The target is the bacterial ribosomal silencing factor RsfS, a protein that keeps the two ribosomal subunits from joining.

Target sequence: MVLTARDKAEFFCRIADAKKVSDIVVLEVKGLTPIADYFVLGTCENALHIEAVAEEMELRAKHDLGIIVRRSGEARSNWVVLDADEVLVHLFNPDLRDYYDLETLWAAAPRSAWIEGALRAETFV

The site spans a sheet, its adjoining loops and a helical stretch rich in aromatic side chains. An 84-residue minibinder meets it mainly through its own strands.

Starting binder sequence: MEEIRRLLEELLFNPMGALGVDIKVEVNGEVYNVDLSLHKNPKGAKHGYVYIKDKGKVFMLELPPDVTWREIYREVVEKIREVQ

All structures and outcomes described here come from computation, and none has been measured in the laboratory. Each variant carries one or more replacements in the binder and is compared with the incumbent, the best design up to that point.

## Variant 1

What does N41D do in the binder's second strand?

Prediction: The variant is predicted to bind far worse, and the incumbent stays. Binder Asn41 hydrogen-bonds to the backbone of target Tyr99 and Tyr100, whereas the aspartate version cannot be placed reliably on the target. Aspartate has a similar shape but is charged and lacks the amide's hydrogen-bond donor, which probably makes it a poor partner for this backbone.

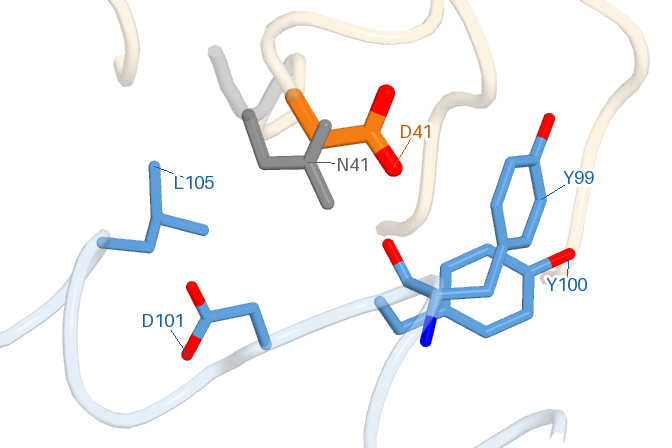
N41D laid onto the earlier design's pose, with the old side chain in gray, the new one in orange and target Tyr99, Tyr100, Asp101 and Leu105 in blue. Throughout, dashed lines are the polar contacts of just the one model drawn; the description keeps to bonds found in a majority of the models.

## Variant 2

How does E62P, in the fourth strand, fare?

Prediction: The modelled interaction gets stronger, so E62P is carried forward. Binder Glu62 rests against target Trp79, while proline only grazes Trp79 and Tyr100. Elsewhere, binder Tyr49 leaves target Leu88 and trades its hydrogen bond with His90 for simple contact. These changes do not explain the gain, though proline may stiffen the strand.

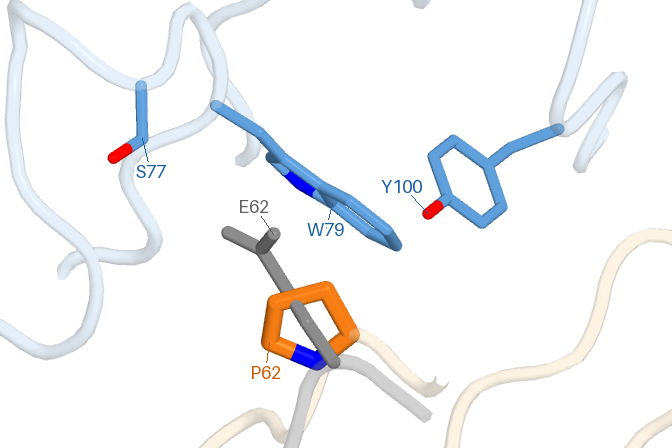
E62P beside target Ser77, Trp79 and Tyr100.

## Variant 3

What follows from H39S+M60H, in the second and fourth strands?

Prediction: Computed binding falls sharply, and the pair is dropped. In the incumbent, His39 lies against target Leu105 and Trp106, while Met60 covers target Trp79 and Val81 and makes a backbone hydrogen bond to Ser72. The variant yields no trustworthy complex. Shrinking one side chain and making the other more polar could disturb both hydrophobic patches, but their effects cannot be separated.

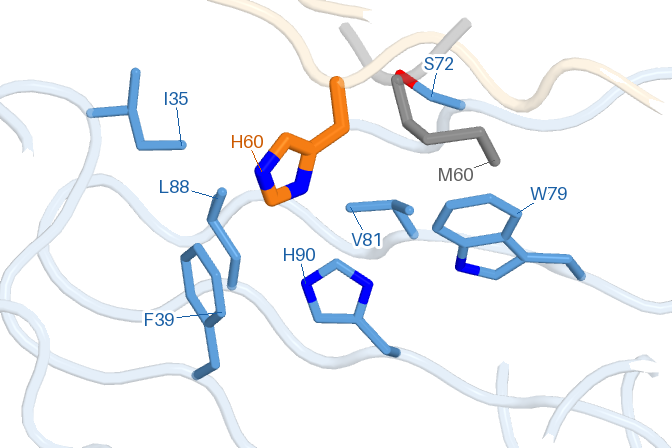
M60H among target residues including Ser72, Trp79 and Val81.

## Variant 4

What is the effect of A45D in the third strand?

Prediction: The modelled interaction gets much weaker, so alanine stays. Binder Ala45 nestles against target Tyr99 and Tyr100, and with aspartate the binder's placement becomes uncertain. Pressing a carboxylate against these aromatic rings would probably strip it of water without offering a countercharge.

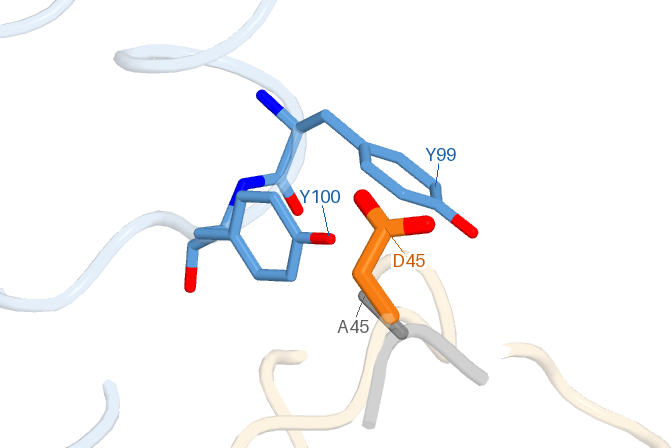
A45D laid onto the earlier design's pose, next to target Tyr99 and Tyr100.

## Variant 5

How does V58R, in the fourth strand, compare with the incumbent?

Prediction: It is predicted to bind about as well and is not adopted. Binder Val58 contacts target Ile35 and Leu88, with a backbone hydrogen bond to Asp83. Arginine instead forms a salt bridge with Asp83 and hydrogen-bonds to the backbone of target Ile35 and Asp85. Meanwhile, binder His47, Tyr49 and Tyr51 lose contact with target Tyr100, His90 and Ile35, respectively. The polar gains appear to offset the lost packing.

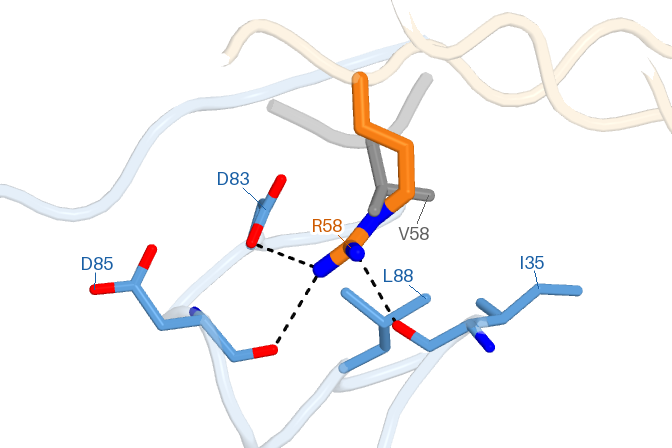
V58R with target Ile35, Asp83, Asp85 and Leu88.

## Variant 6

What happens with K57R, also in the fourth strand?

Prediction: This variant is predicted to bind better and becomes the incumbent. Both lysine and arginine lie against target Arg70, bringing positive charges close together, so the contacts offer no clear explanation. One possibility is that the flat guanidinium groups of two arginines can stack despite their like charge.

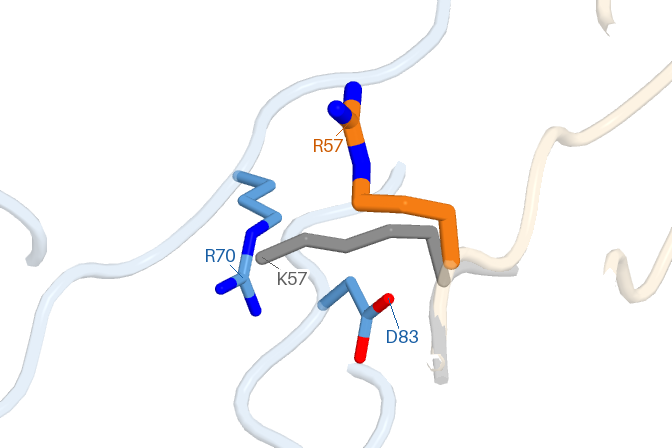
K57R near target Arg70 and Asp83.

## Variant 7

Does D35F, in the second strand, alter the interaction?

Prediction: The modelled interaction gets stronger, and D35F is kept. Binder Asp35 hardly reaches target Pro34, but phenylalanine settles against both Pro34 and Ile35. Binder Met16 also picks up contact with target Thr104 and Leu105. An aromatic ring plausibly suits the nonpolar proline and isoleucine better than a small, charged group does.

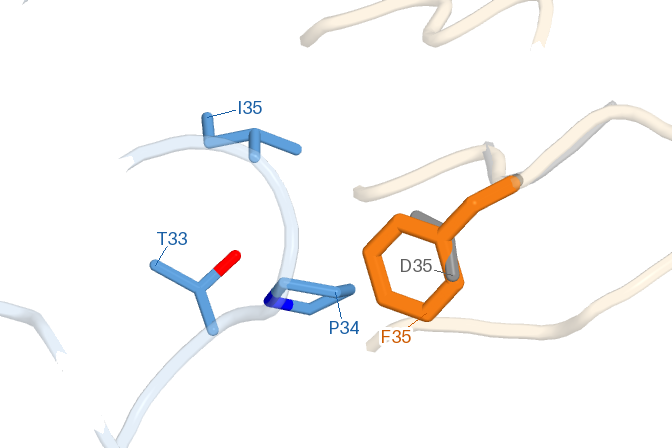
D35F beside target Thr33, Pro34 and Ile35.

## Variant 8

What does G17A do in the first strand?

Prediction: Expected binding is essentially unchanged, and glycine stays. Either residue only brushes target Leu105, so the added methyl group seems to bury little new surface.

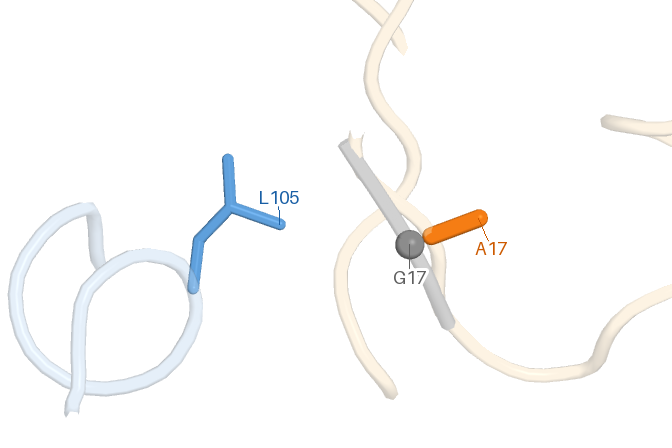
G17A near target Leu105.

## Variant 9

How does K40I, in the second strand, fare?

Prediction: The modelled interaction holds about level, and the incumbent remains. Like lysine, isoleucine makes only glancing contact with target Leu105, and binder Met16 slips away from target Thr104 and Leu105. A hydrophobic side chain presumably adds little where it has so little target surface to cover.

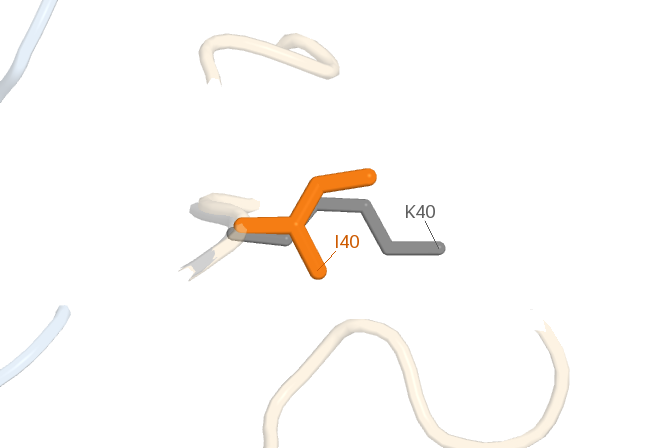
K40I, with no target residue close enough to be drawn.

## Variant 10

What is the effect of N41Y in the second strand?

Prediction: The variant is predicted to bind far worse and is discarded. Tyrosine lies against target Tyr100, Leu102 and Leu105, but the hydrogen bonds from binder Asn41 to the backbone of target Tyr99 and Tyr100 disappear. Binder Val58 also shifts its packing from target Ile35 to Asp83. Together with N41D, this suggests that the amide's hydrogen bonding matters more here than added bulk.

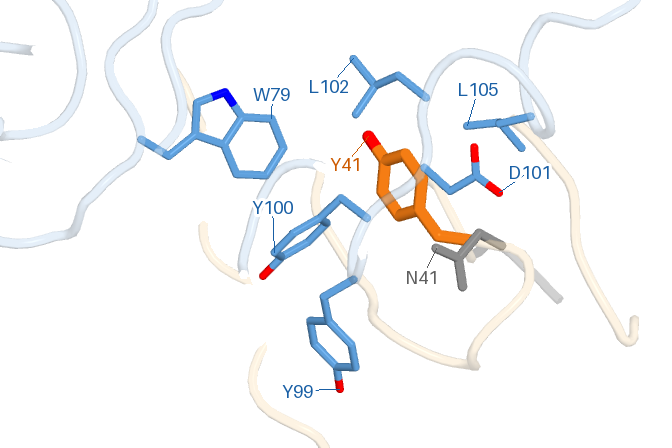
N41Y among target residues including Tyr99, Tyr100, Leu102 and Leu105.

## Variant 11

What follows from F13R+A18I, in the first helix and first strand?

Prediction: The pair is predicted to bind better, and both replacements enter the incumbent. Binder position 13 has no lasting contact with the target before or after. Binder Ala18 scarcely reaches target Trp106, whereas isoleucine fits against Leu105 and Trp106, and binder Tyr49 regains target Leu88. Fuller coverage of the hydrophobic helical surface is a plausible reason, although neither replacement is tested alone.

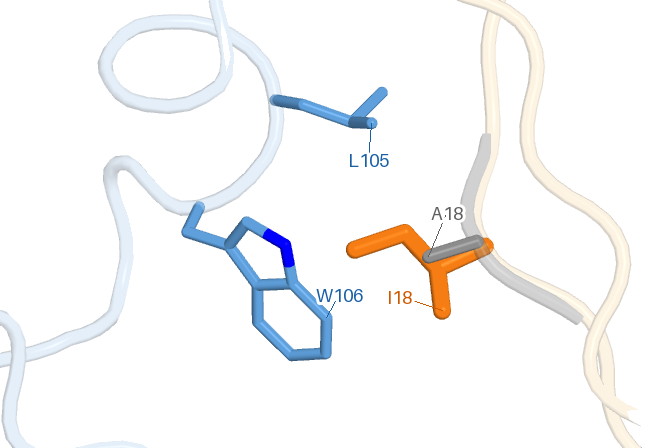
A18I with target Leu105 and Trp106.

## Variant 12

How does R57E+M60F, both in the fourth strand, compare?

Prediction: The modelled interaction gets weaker, so neither is kept. Binder Glu57 turns the like-charge pairing with target Arg70 into a salt bridge, but sits near the target's negative Asp83. Binder Phe60 retains methionine's contacts with target Ser72, Trp79 and Val81. Elsewhere, binder Lys43 gains contact with target Tyr99, while binder His47 loses target Tyr100. The new repulsion or the rigid ring might outweigh the salt bridge.

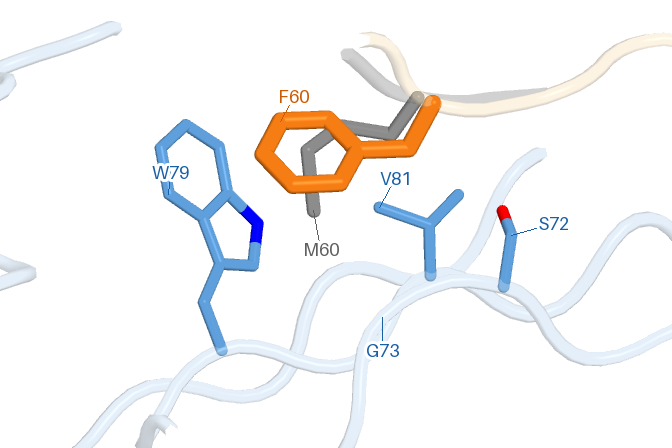
M60F beside target Ser72, Gly73, Trp79 and Val81.

## Variant 13

What happens with M16Q+A45L, in a loop and the third strand?

Prediction: This combination is predicted to bind worse, leaving the incumbent in place. Binder Met16 touches target Leu105, while glutamine finds no stable partner. Binder Leu45 keeps alanine's contact with target Tyr99 but loses Tyr100. Binder Tyr49 and Val58 also part from target Leu88 and Ile35, respectively. Leucine may be too bulky here, or glutamine too polar, or both.

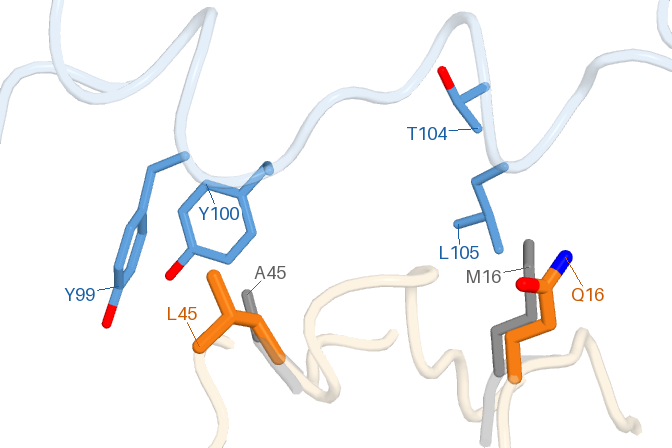
M16Q+A45L with target Tyr99, Tyr100, Thr104 and Leu105.

## Variant 14

Does I18L, in the first strand, alter the interaction?

Prediction: Computed binding is about the same, and isoleucine stays. Both isomers sit against target Leu105 and Trp106, which suggests that this patch accepts a hydrophobic side chain of this size with either branching pattern.

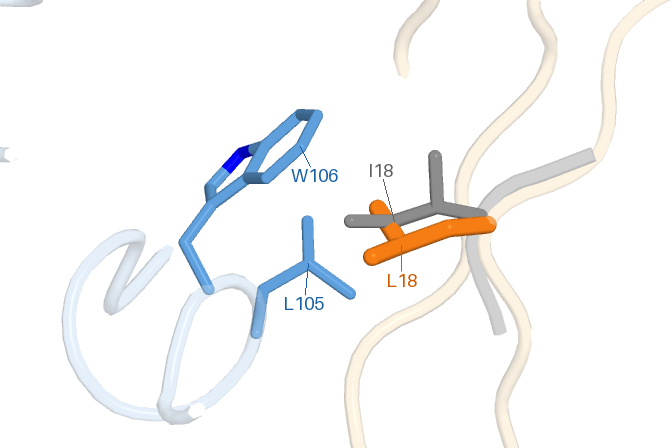
I18L next to target Leu105 and Trp106.

## Variant 15

What does N41F+R57N do in the second and fourth strands?

Prediction: The modelled interaction gets far weaker, and the pair is set aside. Binder Phe41 contacts target Tyr100, Leu102 and Leu105 but gives up asparagine's hydrogen bonds to the target backbone. Binder Asn57 still touches target Arg70, now without the like charge. Binder Lys43 gains contact with target Tyr99 and loses its hydrogen bond to the Asp98 backbone. The resemblance to N41Y points toward position 41, though R57N may contribute.

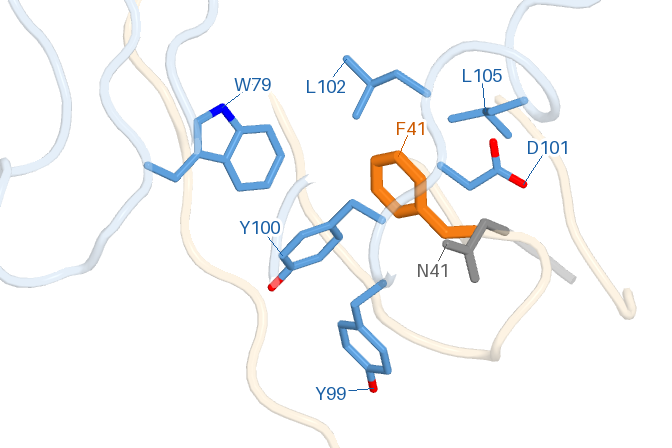
N41F among target residues including Tyr99, Tyr100, Leu102 and Leu105.

## Variant 16

How does H47I, in the third strand, fare?

Prediction: It is predicted to bind much worse, so histidine stays. Binder His47 spans target Trp79 and Tyr100, whereas isoleucine reaches only Trp79. A flat ring probably fits this aromatic pair better than a branched aliphatic group, although the lost contact alone may not explain so large a drop.

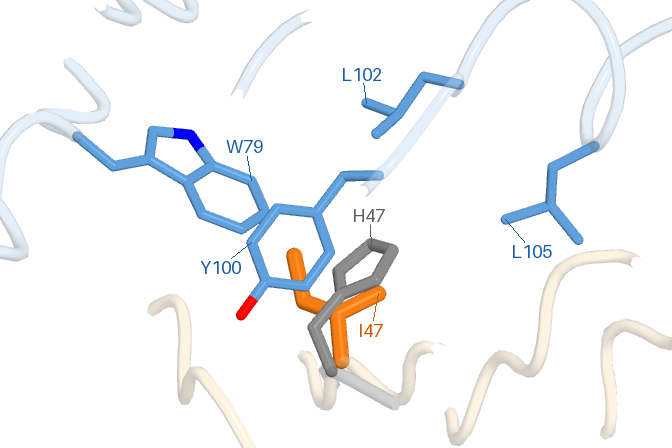
H47I with target Trp79, Tyr100, Leu102 and Leu105.

## Variant 17

What is the effect of M60Q+P62I in the fourth strand?

Prediction: The modelled interaction is little changed, and the incumbent stands. Binder Gln60 keeps the backbone hydrogen bond to target Ser72 and the contact with Val81. It loses Trp79 but leans on Ser72 and hydrogen-bonds to the Gly73 backbone. Binder Ile62 meets target Trp79, where proline only skims Tyr100, and binder Val58 loses target Ile35. The gains and losses may roughly cancel.

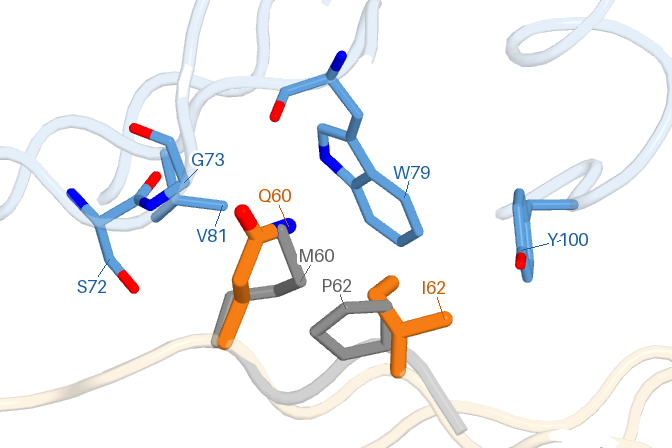
M60Q+P62I with target Ser72, Gly73, Trp79, Val81 and Tyr100.

## What the target wants

The best design is Variant 11, which carries F13R+A18I+D35F+K57R+E62P. It is predicted to bind far better than the starting binder, and its interface is modelled with confidence.

Final binder sequence: MEEIRRLLEELLRNPMGILGVDIKVEVNGEVYNVFLSLHKNPKGAKHGYVYIKDKGRVFMLPLPPDVTWREIYREVVEKIREVQ

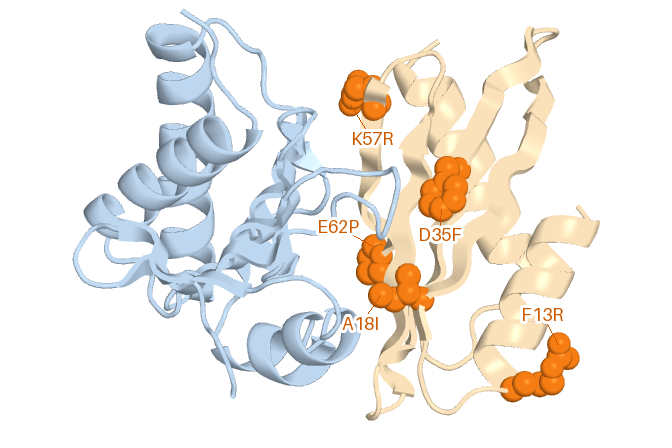
The whole final complex, with the target in pale blue, the binder in pale orange and the side chains that differ from the start as orange spheres.

The predictions favor a precise fit around target Tyr99 and Tyr100. That means binder Asn41 to hydrogen-bond with their backbone, small Ala45 against the two tyrosines, and His47 spanning Tyr100 and target Trp79. Nearby, binder Lys43 pairs with target Asp98, though it is never varied.

Around this center, they favor covering the target's nonpolar patches. Binder Phe35 and Tyr51 meet target Pro34 and Ile35, and binder Tyr49 lies across target Ile35, Phe39 and Leu88. Isoleucine or leucine at binder position 18 joins His39 against target Leu105 and Trp106.

In the fourth strand, binder Val58 and Met60 make backbone hydrogen bonds to target Asp83 and Ser72, and both positions accept some polar alternatives without a predicted gain. Arginine is preferred to lysine at binder position 57, and proline to glutamate at 62.

The predictions argue against aspartate or an aromatic ring at binder position 41, aspartate at 45 and isoleucine at 47. They also disfavor H39S+M60H, R57E+M60F and M16Q+A45L as pairs. Extra hydrophobic bulk seems most useful where it reaches a nonpolar patch while leaving the hydrogen bonds to the target's backbone intact.